# Swapping residues in an antibody Fv against acyl carrier protein

The target is an acyl carrier protein from Mycoplasmatota, a small protein of the kind that shuttles growing fatty acid chains between enzymes.

Target sequence: MDFKQKIISKLQGLTKSSIKTTSTLKDLKIDSLTLAELVFEAEEEFEIRVEDADLVNIKTVQDIIDVFGKYISKK

Starting Fv: VH: EVQLVESGGGLVKPGGSLRLSCAASGFTIGVFFMSWVRQTPEKRLEWVATILGGGGDTYFPDSVQGRFTISRDNAKNSLYLQMNSLRAEDTAVYYCAREVRIGKHRGFLSWGQGTTVTVSS VL: DIVMTQTPLSLSVTPGQPASISCKSSQSLEESKPWISLNWYLQKPGQSPQLLIYLISNRFSGVPDRFSGSGSGTDFTLKISRVEAEDVGVYYCLQLSLVFFTFGGGTKVEIK

Predicted starting complex, target first:
């Protein structure tokens, strides 16, 4: 399973709504703490460390994918 | 250099209110999780409040929930703690602290010098 | 909430002798998520707390190797192999989550 599918799967476990990459975390009712916890789990799985400055502007599912893609591609 | 400077402590009667300030320099306050931690006269350290970077969601322990509010002003690079309905057990030195990543985990690396709050009749 | 119980409350140590501080959590930390950490802090007289050990056993940058941390589950220990005068102060364990954290009650270390 590629990292995009793994991230969407993690998010789907946190919401009853259908997930699109354009979905906002607000619309999915995923709060900032839950997002931070997801980020830590994904960082451990993908063996990366996302800087705080890259996390503060995450608003959509696509933003999460873009941030993680940036760090995974550098490995 | 990272610096955190607390102010606004003082003597207040039970049921009163007080607002603490924390001026940050050397970093952008809105990027990080920022917390207030207090140290009681018995030297116990207690978490009081946290505000997240970015969206600014806030979290509190049950002991202060509904009485304390944490906020920040990114333009002034400052953190605030509004304390209402103060009780004698709120007497403490209040520290401002920045949570940072340390290896794979987070911890408090930067602490201010503290400001003293005394709640007494 | 997780309660951290720290013992002893105080230690009086002859210079050059070892010291050992225990921290016990009310719930196992091994089942914790990757964002959970057990840290140790030292507050020297007149100073703010400073980080010594993060994630049970990792010394923070600049911390002397006479400090070591260990433990698992509910039982954690900070050891000082040879106490020096600069080690005087109050030691705290800390269970840290992203926004939630709980300190032990503190252990005062003094030189005889």
């Amino acid at each position: 399973m590629d990292f995009k599918q793994k991230i969407i799967s993690k998010l789907q476990g946190l919401t009853k709504s259908s997930i699109k990459t354009t979905s906002t975390l607000k619309d999915l009712k995923i709060d900032s703490l839950t997002l931070a916890e997801l980020v830590f789990e994904a960082e451990e799985e993908f063996e990366i460390r996302v800087e705080d400055a890259d996390l503060v502007n995450i608003k959509t599912v696509q933003d999460i994918i873009d941030v993680f893609g940036k760090y995974i591609s550098k490995k | 250099e990272v610096q955190l400077v607390e102010s606004g402590g003082g003597l207040v009667k039970p049921g009163g209110s007080l607002r603490l300030s924390c001026a940050a320099s050397g970093f952008t306050i809105g990027v990080f999780f920022m917390s207030w931690v207090r140290q009681t006269p018995e030297k116990r350290l207690e978490w009081v409040a946290t505000i997240l970077g970015g969206g600014g969601d806030t979290y509190f322990p049950d002991s202060v929930q509904g009485r304390f509010t944490i906020s920040r002003d990114n333009a002034k690079n400052s953190l605030y703690l509004q304390m209402n309905s103060l009780r004698a057990e709120d007497t403490a030195v209040y520290y401002c602290a920045r949570e940072v990543r340390i290896g794979k985990h987070r911890g408090f690396l930067s602490w201010g010098q503290g400001t003293t709050v005394t709640v007494s009749s | 909430d997780i309660v951290m119980t720290q013992t002893p409350l105080s230690l009086s140590v002859t210079p050059g002798q070892p010291a050992s501080i225990s921290c016990k959590s009310s719930q196992s930390l091994e089942e914790s998520k990757p964002w959970i950490s057990l840290n140790w802090y030292l507050q020297k007289p007149g100073q703010s707390p400073q980080l010594l050990i993060y994630l049970i056993s990792n010394r923070f940058s600049g911390v002397p190797d006479r400090f070591s941390g260990s433990g698992s589950g509910t039982d954690f220990t900070l050891k000082i192999s040879r106490v020096e005068a600069e080690d005087v102060g109050v030691y705290y364990c800390l269970q840290l989550s992203l926004v939630f954290f709980t300190f032990g009650g503190g252990t005062k270390v003094e030189i005889k």

The site is mostly helical and acidic (E37, E41, E43, E44, D52), with hydrophobic L33, A36, F40, L55 and V56 and a loop bearing R49. Binder residues are labelled VH or VL and numbered sequentially along each chain; unlabelled residues are the target's. The structures here are models, so read every effect on binding as a prediction.

## Round 1: VH G to P at position 54, G to D at 55, K to L at 104; VL W to Y at 35

In CDR-H2, VH G54 grazes V56 and VH G55 has no steady partner. VH K104 (CDR-H3) brushes F40, while VL W35 (CDR-L1) lies against E37, F40 and E41.

We'd expect this variant to bind more strongly than the start, so it becomes the working design. VH P54 meets L35 and V56, VH D55 skims K26 and S32, and VH L104 rests against E47 and R49. VL Y35 keeps the old contacts and adds a hydrogen bond to E37. Extra packing and that bond could both help.

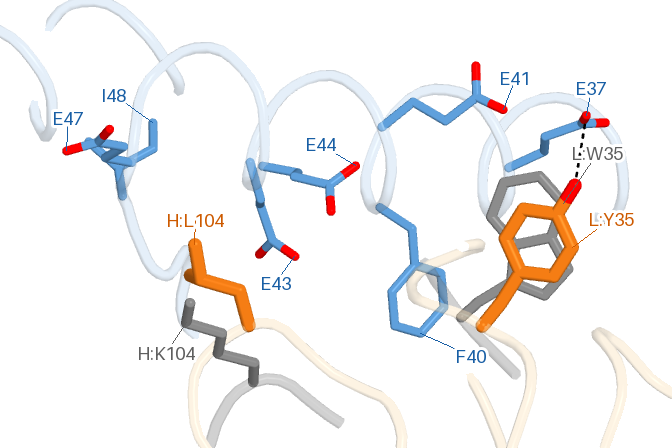
VL W to Y at 35 and VH K to L at 104 near E37, F40 and E47, with old side chains gray, new ones orange and target residues blue. The close-ups each come from a single predicted structure, whose polar contacts are dashed; the text follows the consensus of the predictions, so the two can differ.

## Round 2: VH G to A at position 30, V to K at 31

In CDR-H1, VH G30 grazes D52, and VH V31 sits against L55 and V56.

Scored against the working design, predicted binding is far worse, and the model cannot place the variant reliably. Lysine may suit that hydrophobic patch poorly, though the alanine could share the blame.

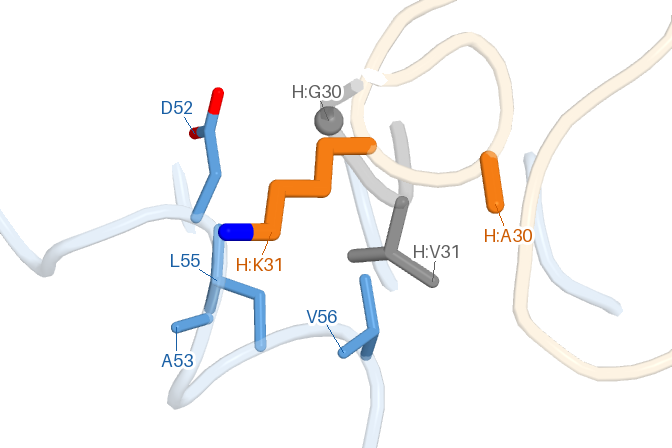
VH G to A at 30 and V to K at 31 near D52, L55 and V56.

## Round 3: VH F to Y at position 33, D to S at 57, R to P at 106

VH F33 and VH R106 both contact F40. VH D57 hydrogen-bonds to the side chain and backbone of S32.

This form is predicted to perform far worse than the working design, with no dependable pose. Serine may fall short of S32, and proline could distort CDR-H3.

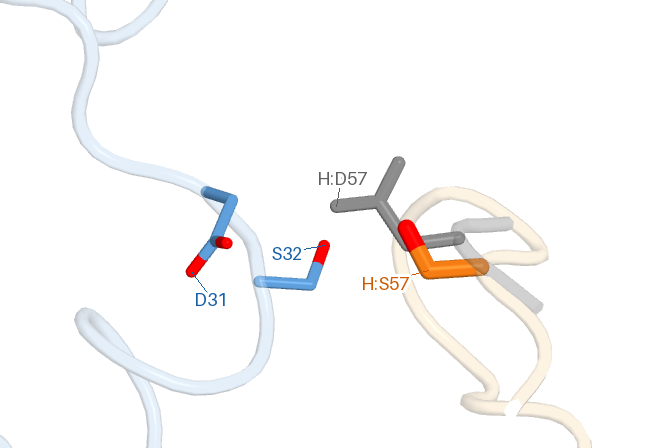
VH D to S at 57 beside D31 and S32.

## Round 4: VH R to I at position 101; VL P to H at 34

VH R101 (CDR-H3) salt-bridges E43 and touches F40 and the like-charged R49. VL P34 nestles against F40, E41 and E44.

We'd expect much weaker binding than the working design's, and the placement is uncertain. Isoleucine cannot form a salt bridge, and histidine may crowd the helix.

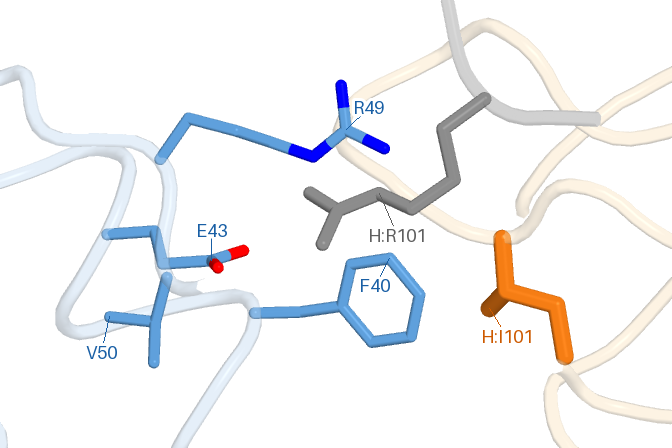
VH R to I at 101, overlaid on the earlier pose, near F40, E43 and R49.

## Round 5: VH D to T at position 57, G to N at 103; VL Y to H at 35, V to D at 99

VH D57 bonds to S32, and the VH G103 backbone to R49. VL Y35 bonds to E37 and covers F40 and E41, while VL V99 contacts L33.

Predicted binding is judged far worse, and no trustworthy pose emerges. Hydrogen bonds are put at risk and a charge replaces a hydrophobic partner of L33, so there are several suspects.

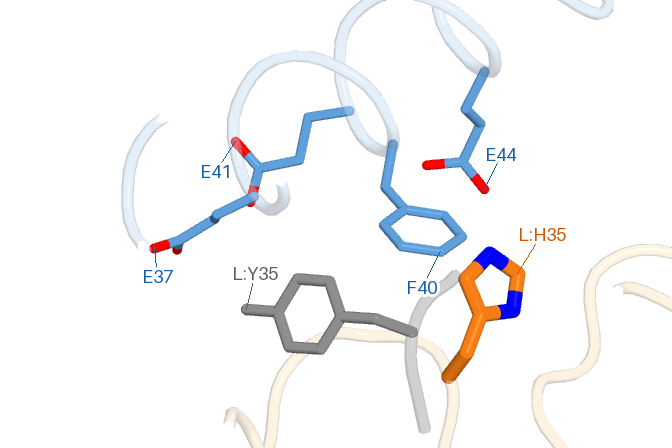
VL Y to H at 35, overlaid on the earlier pose, near E37, F40 and E41.

## Round 6: VL L to R at position 96

VL L96, in CDR-L3, has no lasting target contact.

The arginine form performs better in prediction and becomes the working design. VL R96 only brushes F40. VH F32 gains contact with F40, while VH D57 loses its bond to the S32 backbone and VL V99 leaves L33. The contacts don't clearly explain the gain; added positive charge facing an acidic surface might.

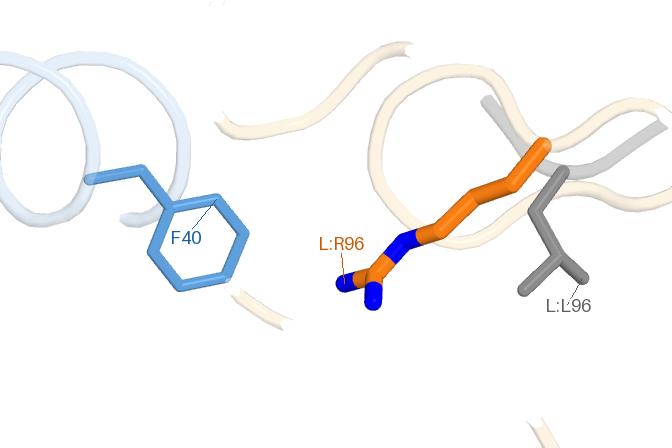
VL L to R at 96 beside F40.

## Round 7: VL F to L at position 100

VL F100, also in CDR-L3, rests against L33.

For the leucine variant, we'd expect far weaker binding than the working design's. VL L100 holds no steady contact. Despite some gains elsewhere, the salt bridge from VH R106 to E43 and the bond from VL Y35 to E37 disappear. The larger ring probably reaches L33 and steadies neighbouring loops.

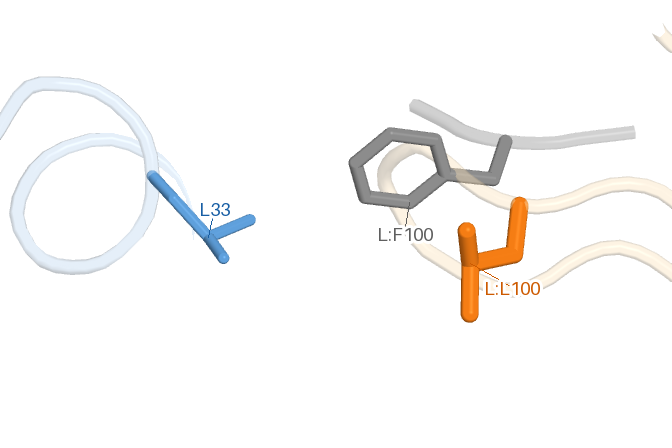
VL F to L at 100 beside L33.

## Round 8: VH G to R at position 103; VL P to H at 34

VH G103 now just grazes R49, and VL P34 contacts F40 and E44.

Against the working design, computed binding is far worse, without a reliable pose. Arginine could repel R49. Histidine at VL 34 has appeared in a setback before, though never alone.

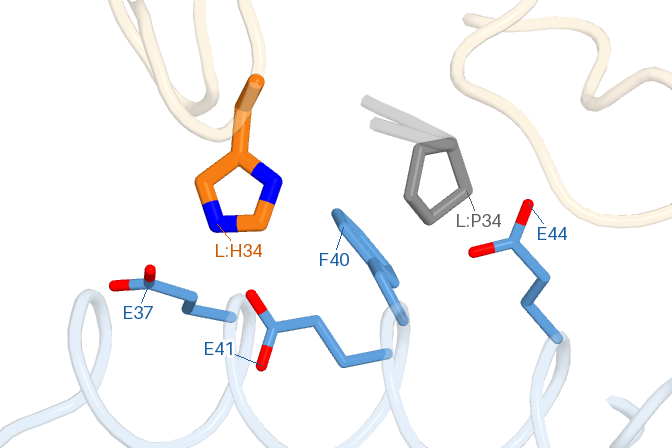
VL P to H at 34, overlaid on the earlier pose, near F40, E41 and E44.

## Round 9: VH L to I at position 52, G to D at 56

In CDR-H2, VH L52 touches S32, L33 and A36, while VH G56 has no steady partner.

This form is predicted to outperform the working design and replaces it. VH I52 keeps only S32, which VH D56 skims. However, VH G53 gains a backbone hydrogen bond to S32, and VH D57 regains its bond to that residue's backbone. The loop seems to settle better around the serine.

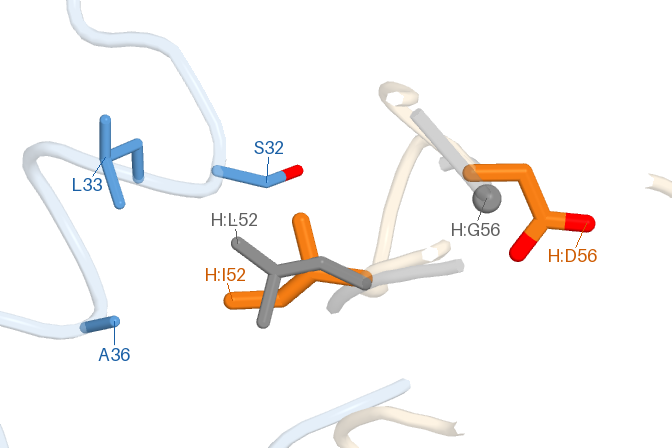
VH L to I at 52 and G to D at 56 near S32, L33 and A36.

## Round 10: VH D to E at position 55; VL P to A at 34, L to W at 98

The VH D55 backbone bonds to S32. VL P34 contacts F40, E41 and E44, and VL L98 lies against L33 and E37.

We'd expect much weaker binding than the working design's. VH E55 keeps its bond, but VL A34 loses contact, VL W98 trades L33 for F40, and VL Y35 no longer bonds to E37. Tryptophan's bulk may displace the light chain.

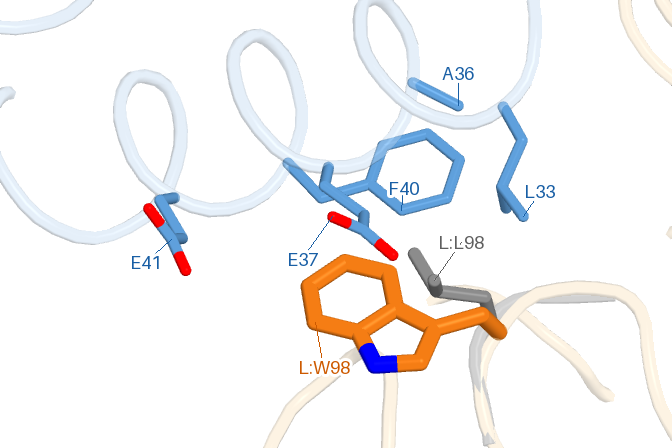
VL L to W at 98 near L33, E37 and F40.

## Round 11: VH G to T at position 30, G to N at 53, R to T at 106; VL S to G at 32

VH G30 grazes V56, VL S32 grazes E44, and VH G53 bonds to S32. VH R106 now salt-bridges E43 and D52, bonds to the V50 backbone and touches F40.

Modelled binding is judged far worse, with the pose unresolved. Threonine lacks arginine's reach and charge, a plausible cause that this round doesn't isolate.

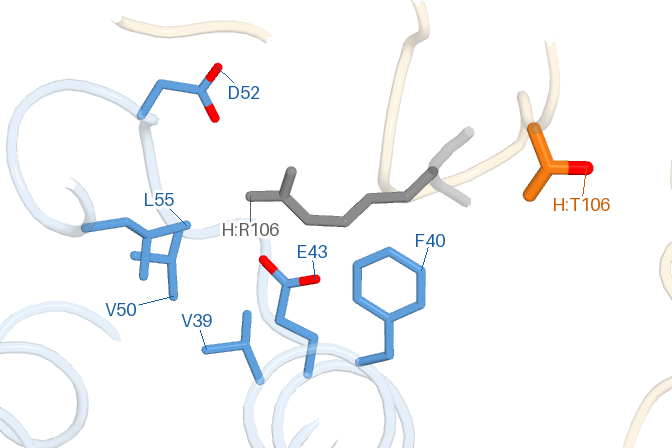
VH R to T at 106, overlaid on the earlier pose, near F40, E43 and D52.

## Round 12: VH F to M at position 32, G to Y at 53, D to I at 57; VL Y to K at 35

VH F32 contacts A36 and L55, and its backbone bonds to D52. VH G53 and VH D57 bond to S32, while VL Y35 covers E37, F40 and E41.

This form is predicted to fall far below the working design. VH M32 loses D52, VH Y53 shifts to V56, VH I57 shifts to D31, and VL K35 merely brushes E44. All four lose their hydrogen bonds, which likely outweighs the new packing.

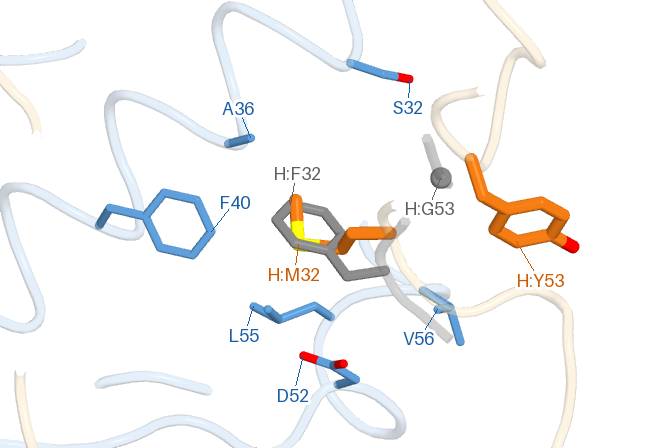
VH F to M at 32 and G to Y at 53 near S32, D52 and V56.

## Round 13: VH R to S at position 101; VL S to H at 32, F to V at 100

VH R101 salt-bridges E43, bonds to the V50 backbone and touches R49. VL S32 grazes E44, and VL F100 contacts L33.

We'd expect far weaker binding here. VH S101 retains only R49, VL H32 still grazes E44, and VL V100 loses L33. Given round 7, removing that ring may be enough, and the lost salt bridge could add to it.

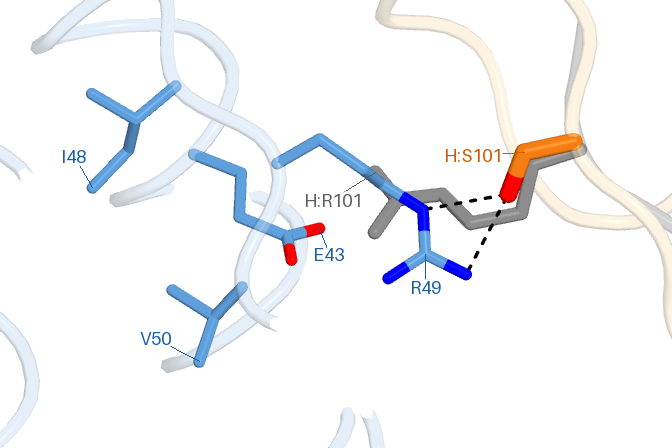
VH R to S at 101 near E43, R49 and V50.

## Round 14: VL P to A at position 34

VL P34 sits against F40, E41 and E44.

Predicted binding is judged about equal, so the working design stays. VL A34 drops E41, keeps the other two and adds a backbone hydrogen bond to E44, using an amide hydrogen that proline lacks. This suggests alanine alone wasn't round 10's problem.

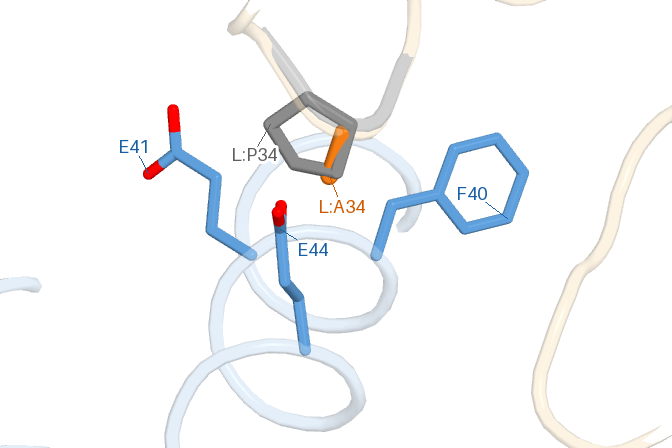
VL P to A at 34 near F40, E41 and E44.

## Round 15: VH I to F at position 52, G to E at 53; VL L to I at 98

VH I52 touches S32, VH G53 bonds to it, and VL L98 contacts L33 and E37.

In prediction, this form performs far worse than the working design. VH F52 keeps S32 and VL I98 adds A36 and F40, but VH E53 loses its bond, and VH V31 and VH F32 lose D52. Bulkier CDR-H2 residues may push the heavy chain out of place.

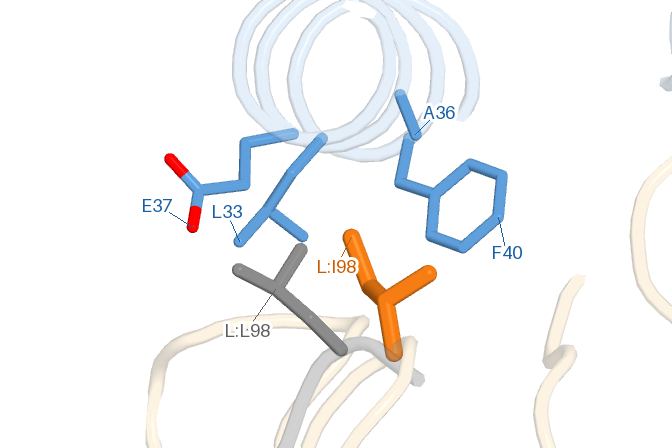
VL L to I at 98 near L33, A36, E37 and F40.

## Round 16: VH R to K at position 101; VL E to A at 30, P to A at 34

VH R101 engages E43, R49 and V50. VL E30 has no steady contact, and VL P34 touches F40, E41 and E44.

We'd expect stronger binding than the working design's, and all three swaps are kept. VH K101 stays against R49 but salt-bridges D52 instead of E43. VL A34 bonds to E44, and VH Y59 gains a hydrogen bond to D31. VL A30 makes no steady contact, yet losing an acid may ease repulsion. The swap at VL 34 was neutral alone, which points toward the other two or the combination.

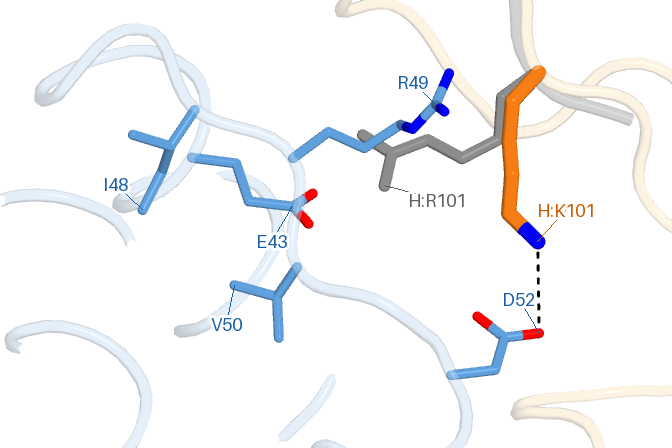
VH R to K at 101 near E43, R49 and D52.

## The final design

The best design combines rounds 1, 6, 9 and 16. Its modelled interface is confident, and its predicted binding is far better than the start's.

Final Fv: VH: EVQLVESGGGLVKPGGSLRLSCAASGFTIGVFFMSWVRQTPEKRLEWVATIIGPDDDTYFPDSVQGRFTISRDNAKNSLYLQMNSLRAEDTAVYYCAREVKIGLHRGFLSWGQGTTVTVSS VL: DIVMTQTPLSLSVTPGQPASISCKSSQSLAESKAYISLNWYLQKPGQSPQLLIYLISNRFSGVPDRFSGSGSGTDFTLKISRVEAEDVGVYYCLQRSLVFFTFGGGTKVEIK

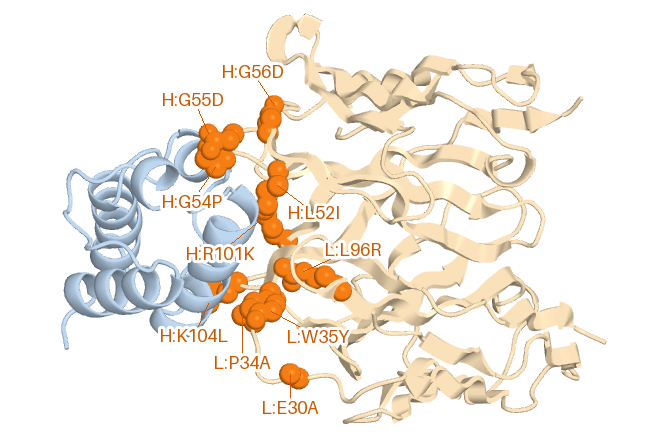
The final complex, target pale blue and binder pale orange, with side chains changed from the start as orange spheres.

## What this target wants

The predictions favor positive side chains facing the acidic surface: lysine or arginine at VH 101 and arginine at VH 106, reaching E43 and D52, plus arginine at VL 96. Around S32, they favor glycine at VH 53 and aspartate at VH 57 for hydrogen bonding.

The hydrophobic patches appear to want phenylalanine at VL 100 and leucine at VL 98 against L33, phenylalanine at VH 32 and tyrosine at VL 35 against F40, and proline at VH 54 against L35 and V56. VL 34 accepts proline or alanine.

The clearest thing to avoid is shrinking VL F100. On weaker evidence from grouped swaps, the predictions also disfavor neutralizing VH 101 or 106, enlarging the glycines at VH 53 and 103, histidine at VL 34, and charges against hydrophobic patches.